# An antibody Fv against the BRCT domain of a DNA ligase

A tyrosine on a helix marked the modelled binding site on the target, the BRCT domain of Mesoplasma florum DNA ligase. The antibody's light chain (LC) covered this helical face, while its heavy chain (HC) met the two ends of the domain. All structures and outcomes described here were computed, and none was checked by experiment.

Target sequence: NTESTISEKSFVITGTLSESRDYFKDIIELNNGKVIGSVSKKTDYVLAGENAGSKLTKAEELNVKVINEEEFFAILKGE

Starting design: VH: QVKLVQSGAEVKKPGASVKVSCKASGYNFTKYNYAWVRQAPGQGLEWIGEINLRRGYKNYAQKFQGRATMTADTSTSTVYMELSSLRSEDTAVYYCARYFKGMNILFVWGQGTTVTVSS VL: DIQMTQSPSSLSASVGDRVTITCQASQDIRINLNWYQQKPGKAPKLLIYYAKILDSGVPSRFSGSGSGTDYTFTISSLQPEDIATYYCQQGKNLPPTFGGGTKVEIK

Co-folded model of the target and the binder:
């Protein structure tokens, strides 16, 4: 699925989302994205739910784009 | 607003061809993938094929390979589906639909075009 | 091709009832399951994608669940305007395939 808006993009998932982490990981991987465990300057997105912790702080320090669930689906839809 | 508007109803004899049009409006027409789906009277939905304008490819269901031809006209933002060698079992409502970008999810549907094949 | 088996083919329920429709894929489709509503005489309309996500503007009484091969669509409290035929569709493999549909009527 190389046409997807998130193709080859890396994601760190943090905090509590409306569905399990595995659910969002499935969507990301099905769209040729990657889920990684730690934030670096090379990370494309941090997908942050409620009560996000140190990974959100790291994203802010490294100026990595932070998105919520609503923004994630908007990106996927290509809107 | 995203909109797909289809051509009007057609009545055909067996052996003829029909060409249905689907005009897209309100967005960048060439950015997307478009599907054709039909529904015989009282029956379910049957995927015919797709035309991906961004990548320039087409896929047809095996049942329609050789009979269905999909084309597009970028100057009028219109996709077409032509079905040849019509039979009575081709009587159906024919829908065009646009996928979400990069996903196999049919987001926007045209109003449908009734094609009746009778002798 | 991935076959989609949808149950029941029809049902009749009262306003306010909980309605449940199931869809089974012939192989694992990894949440690539969409639900559409088709009212009489109208084109289908997307309700749910990726098994669980409501499209914009879809009322919250509609929901979806499932994974792997087994998926469920639920209307928590049936309303008169929900009279329609509902279809599941897998998006995992070409060709995309639909379930046979479930016609929902009011008693």
């Amino acid at each position: 699925n190389t046409e997807s808006t998130i193709s080859e993009k890396s994601f760190v998932i943090t905090g509590t989302l409306s569905e399990s982490r595995d659910y969002f990981k499935d969507i990301i991987e099905l769209n040729n994205g990657k889920v990684i465990g730690s934030v670096s300057k090379k990370t494309d997105y941090v997908l942050a739910g409620e009560n996000a912790g140190s990974k959100l702080t790291k994203a802010e320090e490294l100026n990595v784009k932070v998105i919520n669930e609503e923004e994630f689906f908007a990106i996927l839809k290509g809107e | 607003q995203v909109k797909l508007v289809q051509s009007g109803a057609e009545v055909k004899k067996p052996g003829a061809s029909v060409k249905v049009s689907c005009k897209a409006s309100g967005y960048n027409f060439t950015k997307y993938n478009y599907a054709w789906v039909r529904q015989a009277p009282g029956q379910g939905l049957e995927w015919i094929g797709e035309i991906n304008l961004r990548r320039g490819y087409k896929n047809y269901a095996q049942k329609f390979q050789g009979r269905a031809t999909m084309t597009a006209d970028t100057s009028t933002s219109t996709v077409y589906m032509e079905l040849s060698s019509l039979r009575s079992e081709d009587t159906a409502v024919y829908y065009c639909a646009r996928y979400f970008k990069g996903m196999n999810i049919l987001f926007v549907w045209g109003q449908g075009t009734t094609v009746t094949v009778s002798s | 091709d991935i076959q989609m088996t949808q149950s029941p083919s029809s049902l009749s329920a009262s306003v306010g009832d909980r309605v449940t429709i199931t869809c089974q894929a012939s192989q694992d489709i990894r949440i690539n399951l969409n639900w559409y509503q088709q009212k009489p005489g109208k084109a289908p309309k997307l309700l749910i994608y990726y098994a669980k996500i409501l499209d914009s503007g879809v009322p919250s009484r509609f929901s979806g669940s499932g994974s792997g091969t087994d998926y469920t669509f639920t209307i928590s409290s049936l309303q008169p305007e929900d009279i329609a035929t509902y279809y599941c569709q897998q998006g995992k493999n070409l060709p995309p395939t639909f379930g046979g549909g479930t016609k929902v009527e009011i008693k």

Binder residues are marked HC or LC, and unmarked residues are the target's. Numbering runs sequentially along each chain, without an antibody scheme. Each round was compared with the baseline, the best design up to that point.

## The charged rim and Leu30

Round 1 combined HC R55Y with LC K52R. HC Arg55 had formed a salt bridge with Glu3, and LC Lys52 had paired with Glu19 while resting against Tyr23. The combination was predicted to be deleterious and was dropped. LC Arg52 kept the lysine's contacts, but HC Tyr55 only lay against Glu3, and LC Arg30 slipped off Leu30. Neither substitution could be blamed alone.

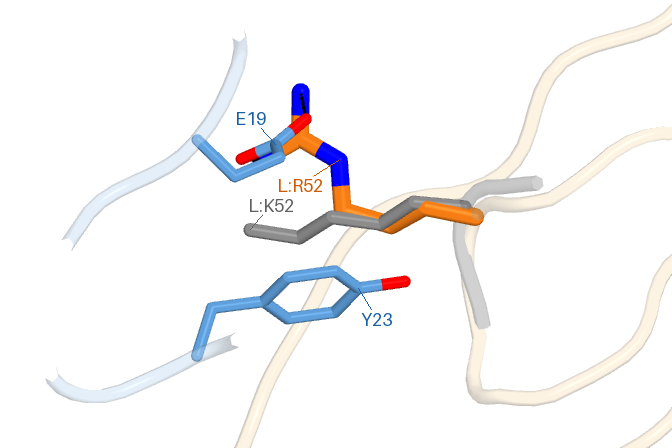
LC K52R beside Glu19 and Tyr23, with the old side chain gray, the new one orange and target residues blue. Dashes in these pictures mark polar contacts in a single prediction; the text counts only contacts that most of the models share.

In round 2, LC N32W enlarged an asparagine that had only grazed Leu30. The substitution was predicted to be deleterious, so the baseline stood. The tryptophan settled against Leu30, and the HC gained contacts with Glu3, Lys77 and Gly78. These additions did not explain the result.

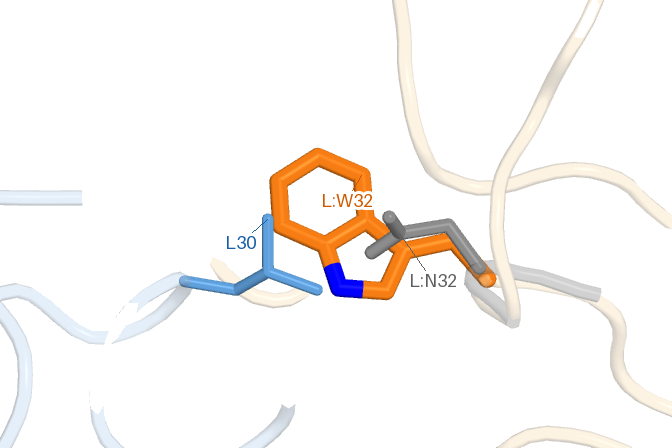
LC N32W next to Leu30.

## Around Lys77

Round 3 paired HC K101S with LC Y49E. HC Lys101 had brushed Glu3, Thr5, Leu76 and Lys77, and the framework residue LC Tyr49 had rested on Phe73. Predicted to be deleterious, the pair was discarded. HC Ser101 met Glu3 and LC Glu49 formed a salt bridge with Lys77, but the ring contact with Phe73 was gone. A surface ion pair, which competes with water, may have been a poor exchange for aromatic packing.

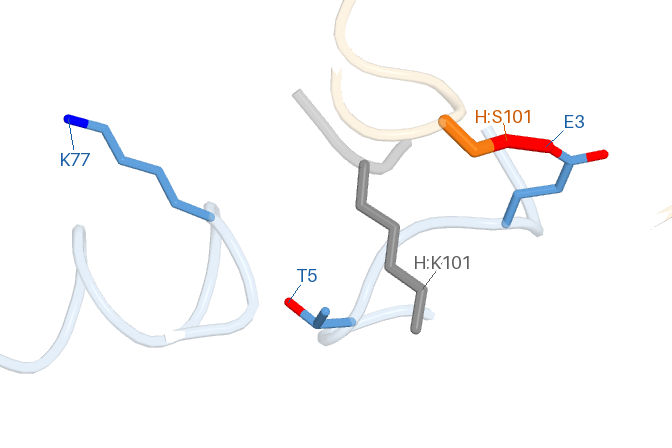
HC K101S with Glu3, Thr5 and Lys77.

Round 4 brought HC R54Q and LC D55W. HC Arg54 had scarcely reached Glu3, whereas LC Asp55 had formed a salt bridge with Lys77. The predicted effect was neutral, and the baseline was retained. HC Gln54 made no lasting contact, LC Trp55 lay against Lys77, and HC Lys31 engaged Gly78. Packing an indole against the lysine's long side chain may have offset the lost charge pair.

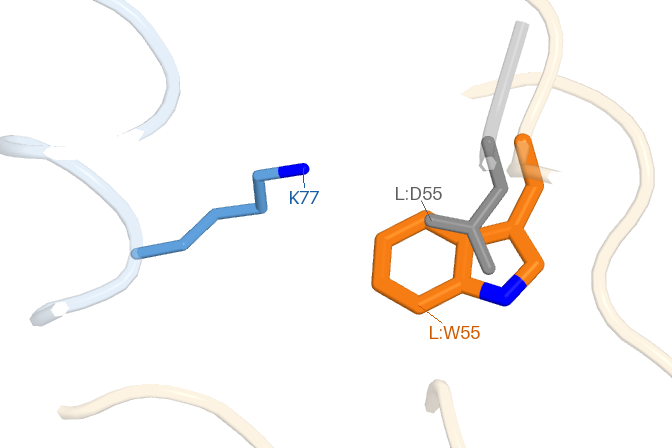
LC D55W beside Lys77.

## The helical face around Tyr23

The substitutions of round 5 were LC I31F and LC Y49D. LC Ile31 had packed against Tyr23 and Leu30, and LC Tyr49 against Phe73. This pair was predicted to be strongly deleterious and was set aside. The Fv shifted on the target, and neither new residue held a steady contact. LC Ile53 left Tyr23, and LC Asp55 lost its salt bridge. Disturbing both hydrophobic supports at once probably unseated the LC.

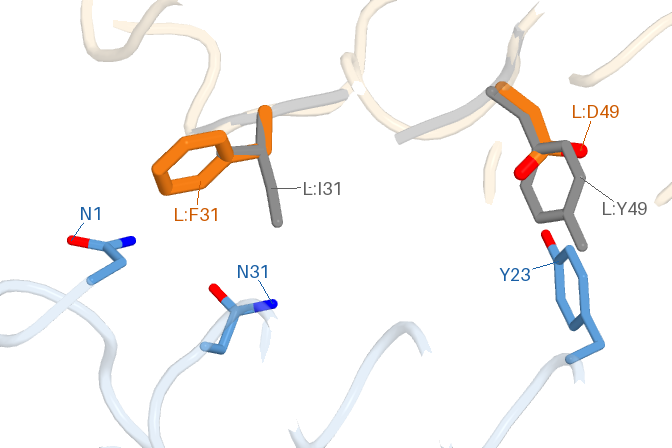
LC I31F and LC Y49D with Asn1, Tyr23 and Asn31, the old binder laid onto the new pose.

Round 6 tested LC Y50M alone. The tyrosine had leaned on Ile27, hydrogen-bonded to Asn31 and made a backbone hydrogen bond with Tyr23. Methionine was predicted to be deleterious here and was not kept. Of those contacts only the backbone bond survived, and LC Arg30 also left Leu30. A flexible thioether apparently could not replace the broad surface of a ring.

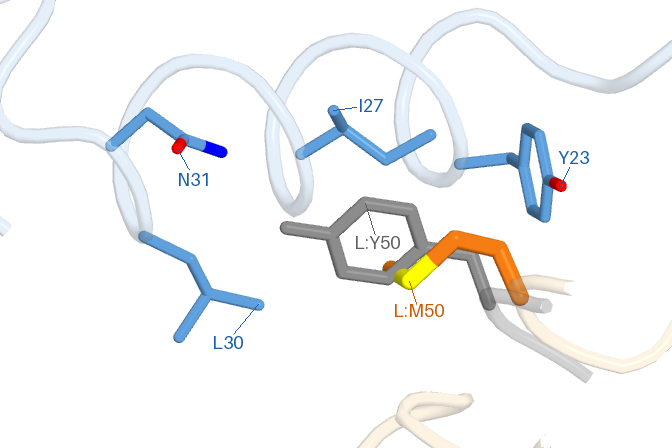
LC Y50M among Tyr23, Ile27, Leu30 and Asn31.

In round 7, LC I31N and LC I53L replaced isoleucines that had both touched Tyr23, the former also meeting Leu30 and the latter Phe73. The predicted effect was strongly deleterious, leaving the baseline in place. The Fv could no longer be placed on the target with confidence. A polar amide on a hydrophobic patch was a plausible cause, although leucine's different branching may also have mattered.

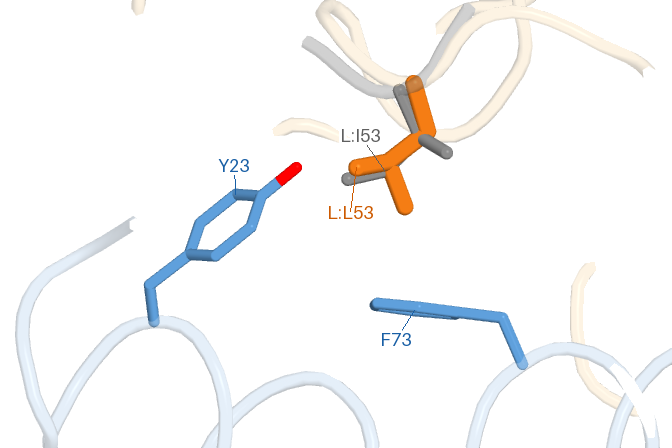
LC I53L with Tyr23 and Phe73.

Round 8 changed only the isoleucine lying against Tyr23 and Leu30, through LC I31S. It was predicted to be deleterious and was rejected. Serine still touched Tyr23 but fell short of Leu30, suggesting that the position needed enough nonpolar bulk to span both.

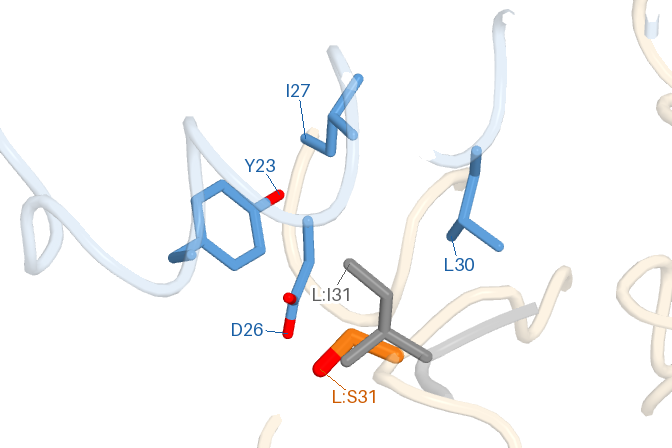
LC I31S with Tyr23, Asp26, Ile27 and Leu30.

## The ends of the target chain

Round 9 joined HC R54N, at the fringe of Glu3, to LC D55Y, at the aspartate paired with Lys77. Together they were predicted to be deleterious, and neither was carried forward. HC Asn54 remained marginal, while LC Tyr55 found no steady partner. Unlike tryptophan in round 4, tyrosine seemed to offer nothing in return for the salt bridge.

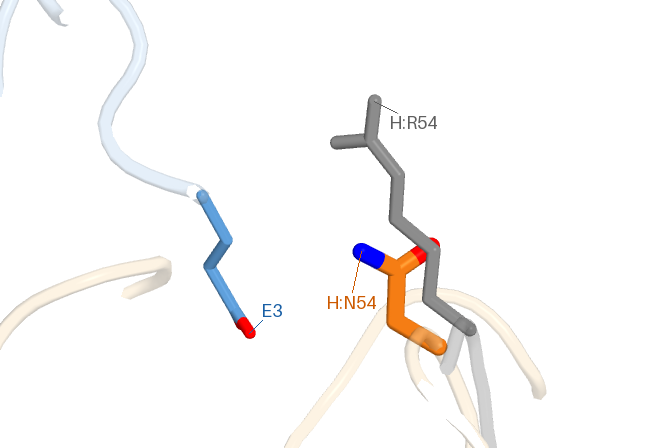
HC R54N near Glu3.

In round 10, HC F107G removed a CDR-H3 ring that had made only glancing contact with Glu79. The substitution was predicted to be beneficial and entered the baseline. Glycine itself had no stable contact with the target, but HC Asn33 gained a hydrogen bond to Glu3, as did HC Arg55 to Thr2. The benefit was probably indirect, with the loss of bulk letting the HC loops settle differently.

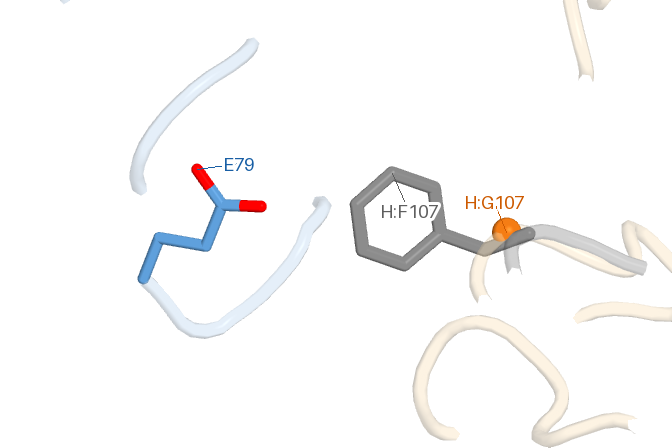
HC F107G near Glu79.

## LC CDR2 between Glu19 and Phe73

Round 11 combined LC K52R with LC I53T. The lysine had contacted Glu19 and Tyr23, and the isoleucine had lain against Tyr23 and Phe73. Predicted to be beneficial, both were carried forward. LC Arg52 preserved the packing and the Glu19 salt bridge. LC Thr53 stayed on Phe73 and added backbone and side-chain hydrogen bonds with Tyr23, although HC Asn33 lost its bond to Glu3. Threonine, branched like isoleucine but bearing a hydroxyl, plausibly suited this partly polar spot, but neither substitution was tested alone.

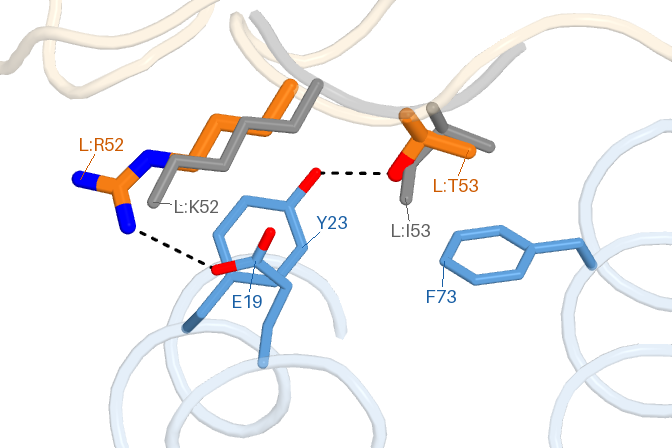
LC K52R and LC I53T with Glu19, Tyr23 and Phe73.

## The HC loops at Lys77, Gly78 and Glu3

HC F100A, in round 12, trimmed a ring that had rested against Lys77. The change was predicted to be deleterious and was abandoned. Alanine hardly reached the lysine, which also lost its hydrogen bond with LC Ser56, while HC Asn33 regained Glu3. The ring had probably helped to hold Lys77 in position.

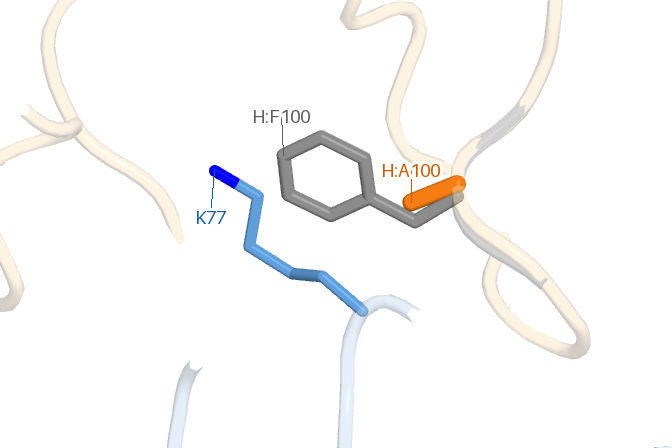
HC F100A beside Lys77.

Round 13 coupled HC R54K with HC F100N. In this baseline HC Arg54 formed a salt bridge with Glu3, and HC Phe100 lay on Lys77. With the pair predicted to be deleterious, the baseline held. HC Lys54 had no lasting contact and HC Asn100 only skimmed Lys77, though HC Asn33 again bonded to Glu3. The result fitted a need for the ring, but the lost salt bridge may have contributed.

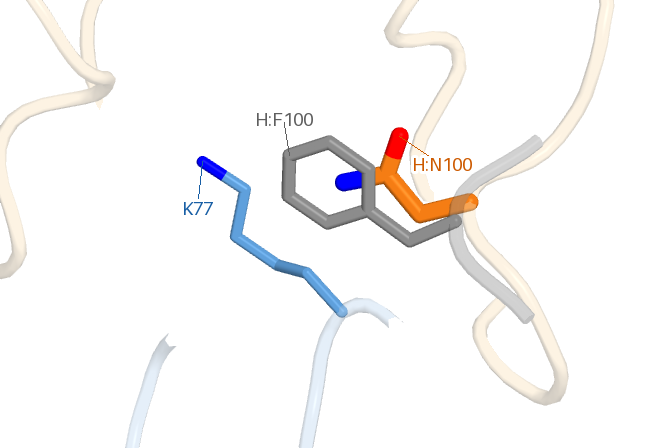
HC F100N beside Lys77.

Round 14 introduced HC Y32F and HC Y57T. HC Tyr32 had hydrogen-bonded to the backbone of Gly78, and HC Tyr57 had lightly touched Glu3. The pair was predicted to be beneficial and became part of the baseline. HC Phe32 packed against Gly78, while HC Thr57 had no steady contact. HC Lys31 now lay against Gly78 and bonded to its backbone, and HC Asn33 recovered its bond to Glu3. The gain may have come through these neighbours, and could not be assigned to either substitution.

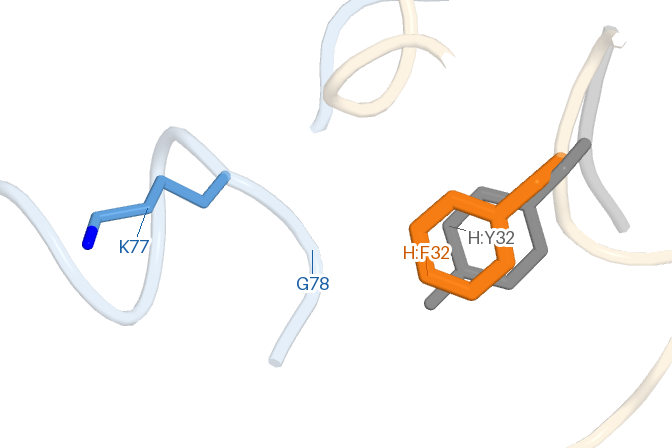
HC Y32F with Lys77 and Gly78.

In round 15, HC R55G removed a side chain that had hydrogen-bonded to Thr2 and met Glu3 through packing and a salt bridge. The substitution was predicted to be neutral, and arginine stayed. Glycine kept none of these interactions, so the contacts did not account for the outcome. Bonds to a possibly mobile chain end may have been worth little.

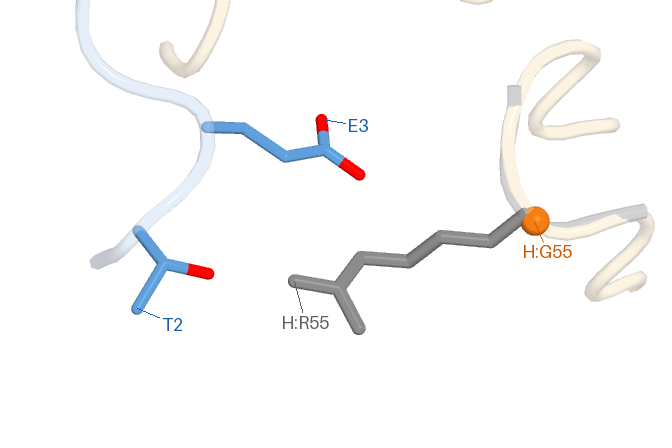
HC R55G with Thr2 and Glu3.

## Beside Ile27 and Asn31

Round 16, LC Y50F, took the hydroxyl from a tyrosine that had packed against Tyr23 and Ile27 and hydrogen-bonded to Asn31. The predicted effect was neutral, and the baseline kept its tyrosine. Phenylalanine retained the packing and the backbone bond with Tyr23, losing only the bond to Asn31. Set beside the methionine of round 6, this suggested that the ring mattered more than its hydroxyl.

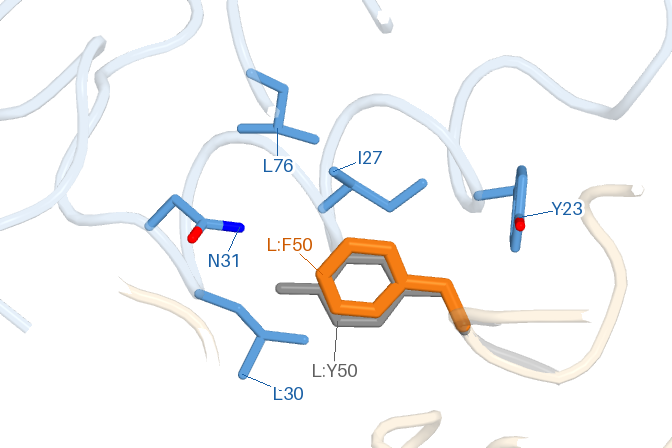
LC Y50F among Tyr23, Ile27, Leu30, Asn31 and Leu76.

## The interface as a whole

The best design was that of round 14, carrying HC Y32F, Y57T and F107G with LC K52R and I53T. Together these were predicted to be strongly beneficial relative to the start, and the interface was modelled with confidence.

Final design: VH: QVKLVQSGAEVKKPGASVKVSCKASGYNFTKFNYAWVRQAPGQGLEWIGEINLRRGTKNYAQKFQGRATMTADTSTSTVYMELSSLRSEDTAVYYCARYFKGMNILGVWGQGTTVTVSS VL: DIQMTQSPSSLSASVGDRVTITCQASQDIRINLNWYQQKPGKAPKLLIYYARTLDSGVPSRFSGSGSGTDYTFTISSLQPEDIATYYCQQGKNLPPTFGGGTKVEIK

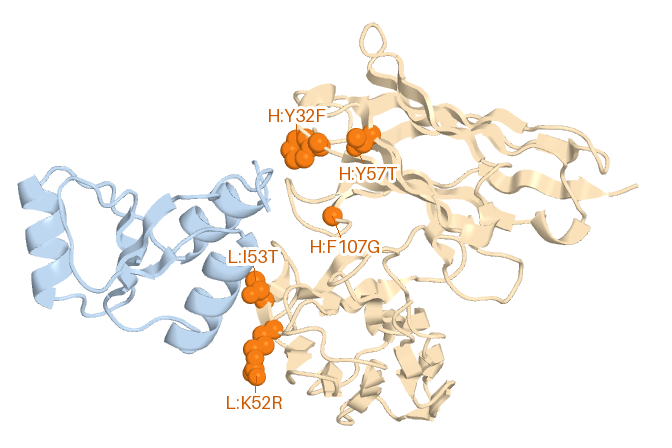
The final complex, with the target pale blue, the binder pale orange and side chains that differ from the start as orange spheres.

On the helical face, the predictions favored a mid-sized aliphatic residue at LC 31 spanning Tyr23 and Leu30, an aromatic ring at LC 50 against Ile27, and probably tyrosine at LC 49 against Phe73. They also favored threonine at LC 53, hydrogen-bonded to Tyr23, in company with arginine at LC 52. At Lys77 they preferred phenylalanine at HC 100 and a residue at LC 55 that engaged the lysine by charge or by packing. Glycine was preferred to phenylalanine at HC 107, and HC Phe32 with HC Thr57 to the original tyrosines.

Designs fared worse in the predictions when they put small or polar residues at LC 31 or HC 100, acids at LC 49, methionine at LC 50 or tryptophan at LC 32. The HC Arg55 salt bridge and the LC Tyr50 hydroxyl, by contrast, each appeared dispensable. Above all, the predictions favored keeping the nonpolar packing on the helices and on Lys77, with hydrogen bonds added around it.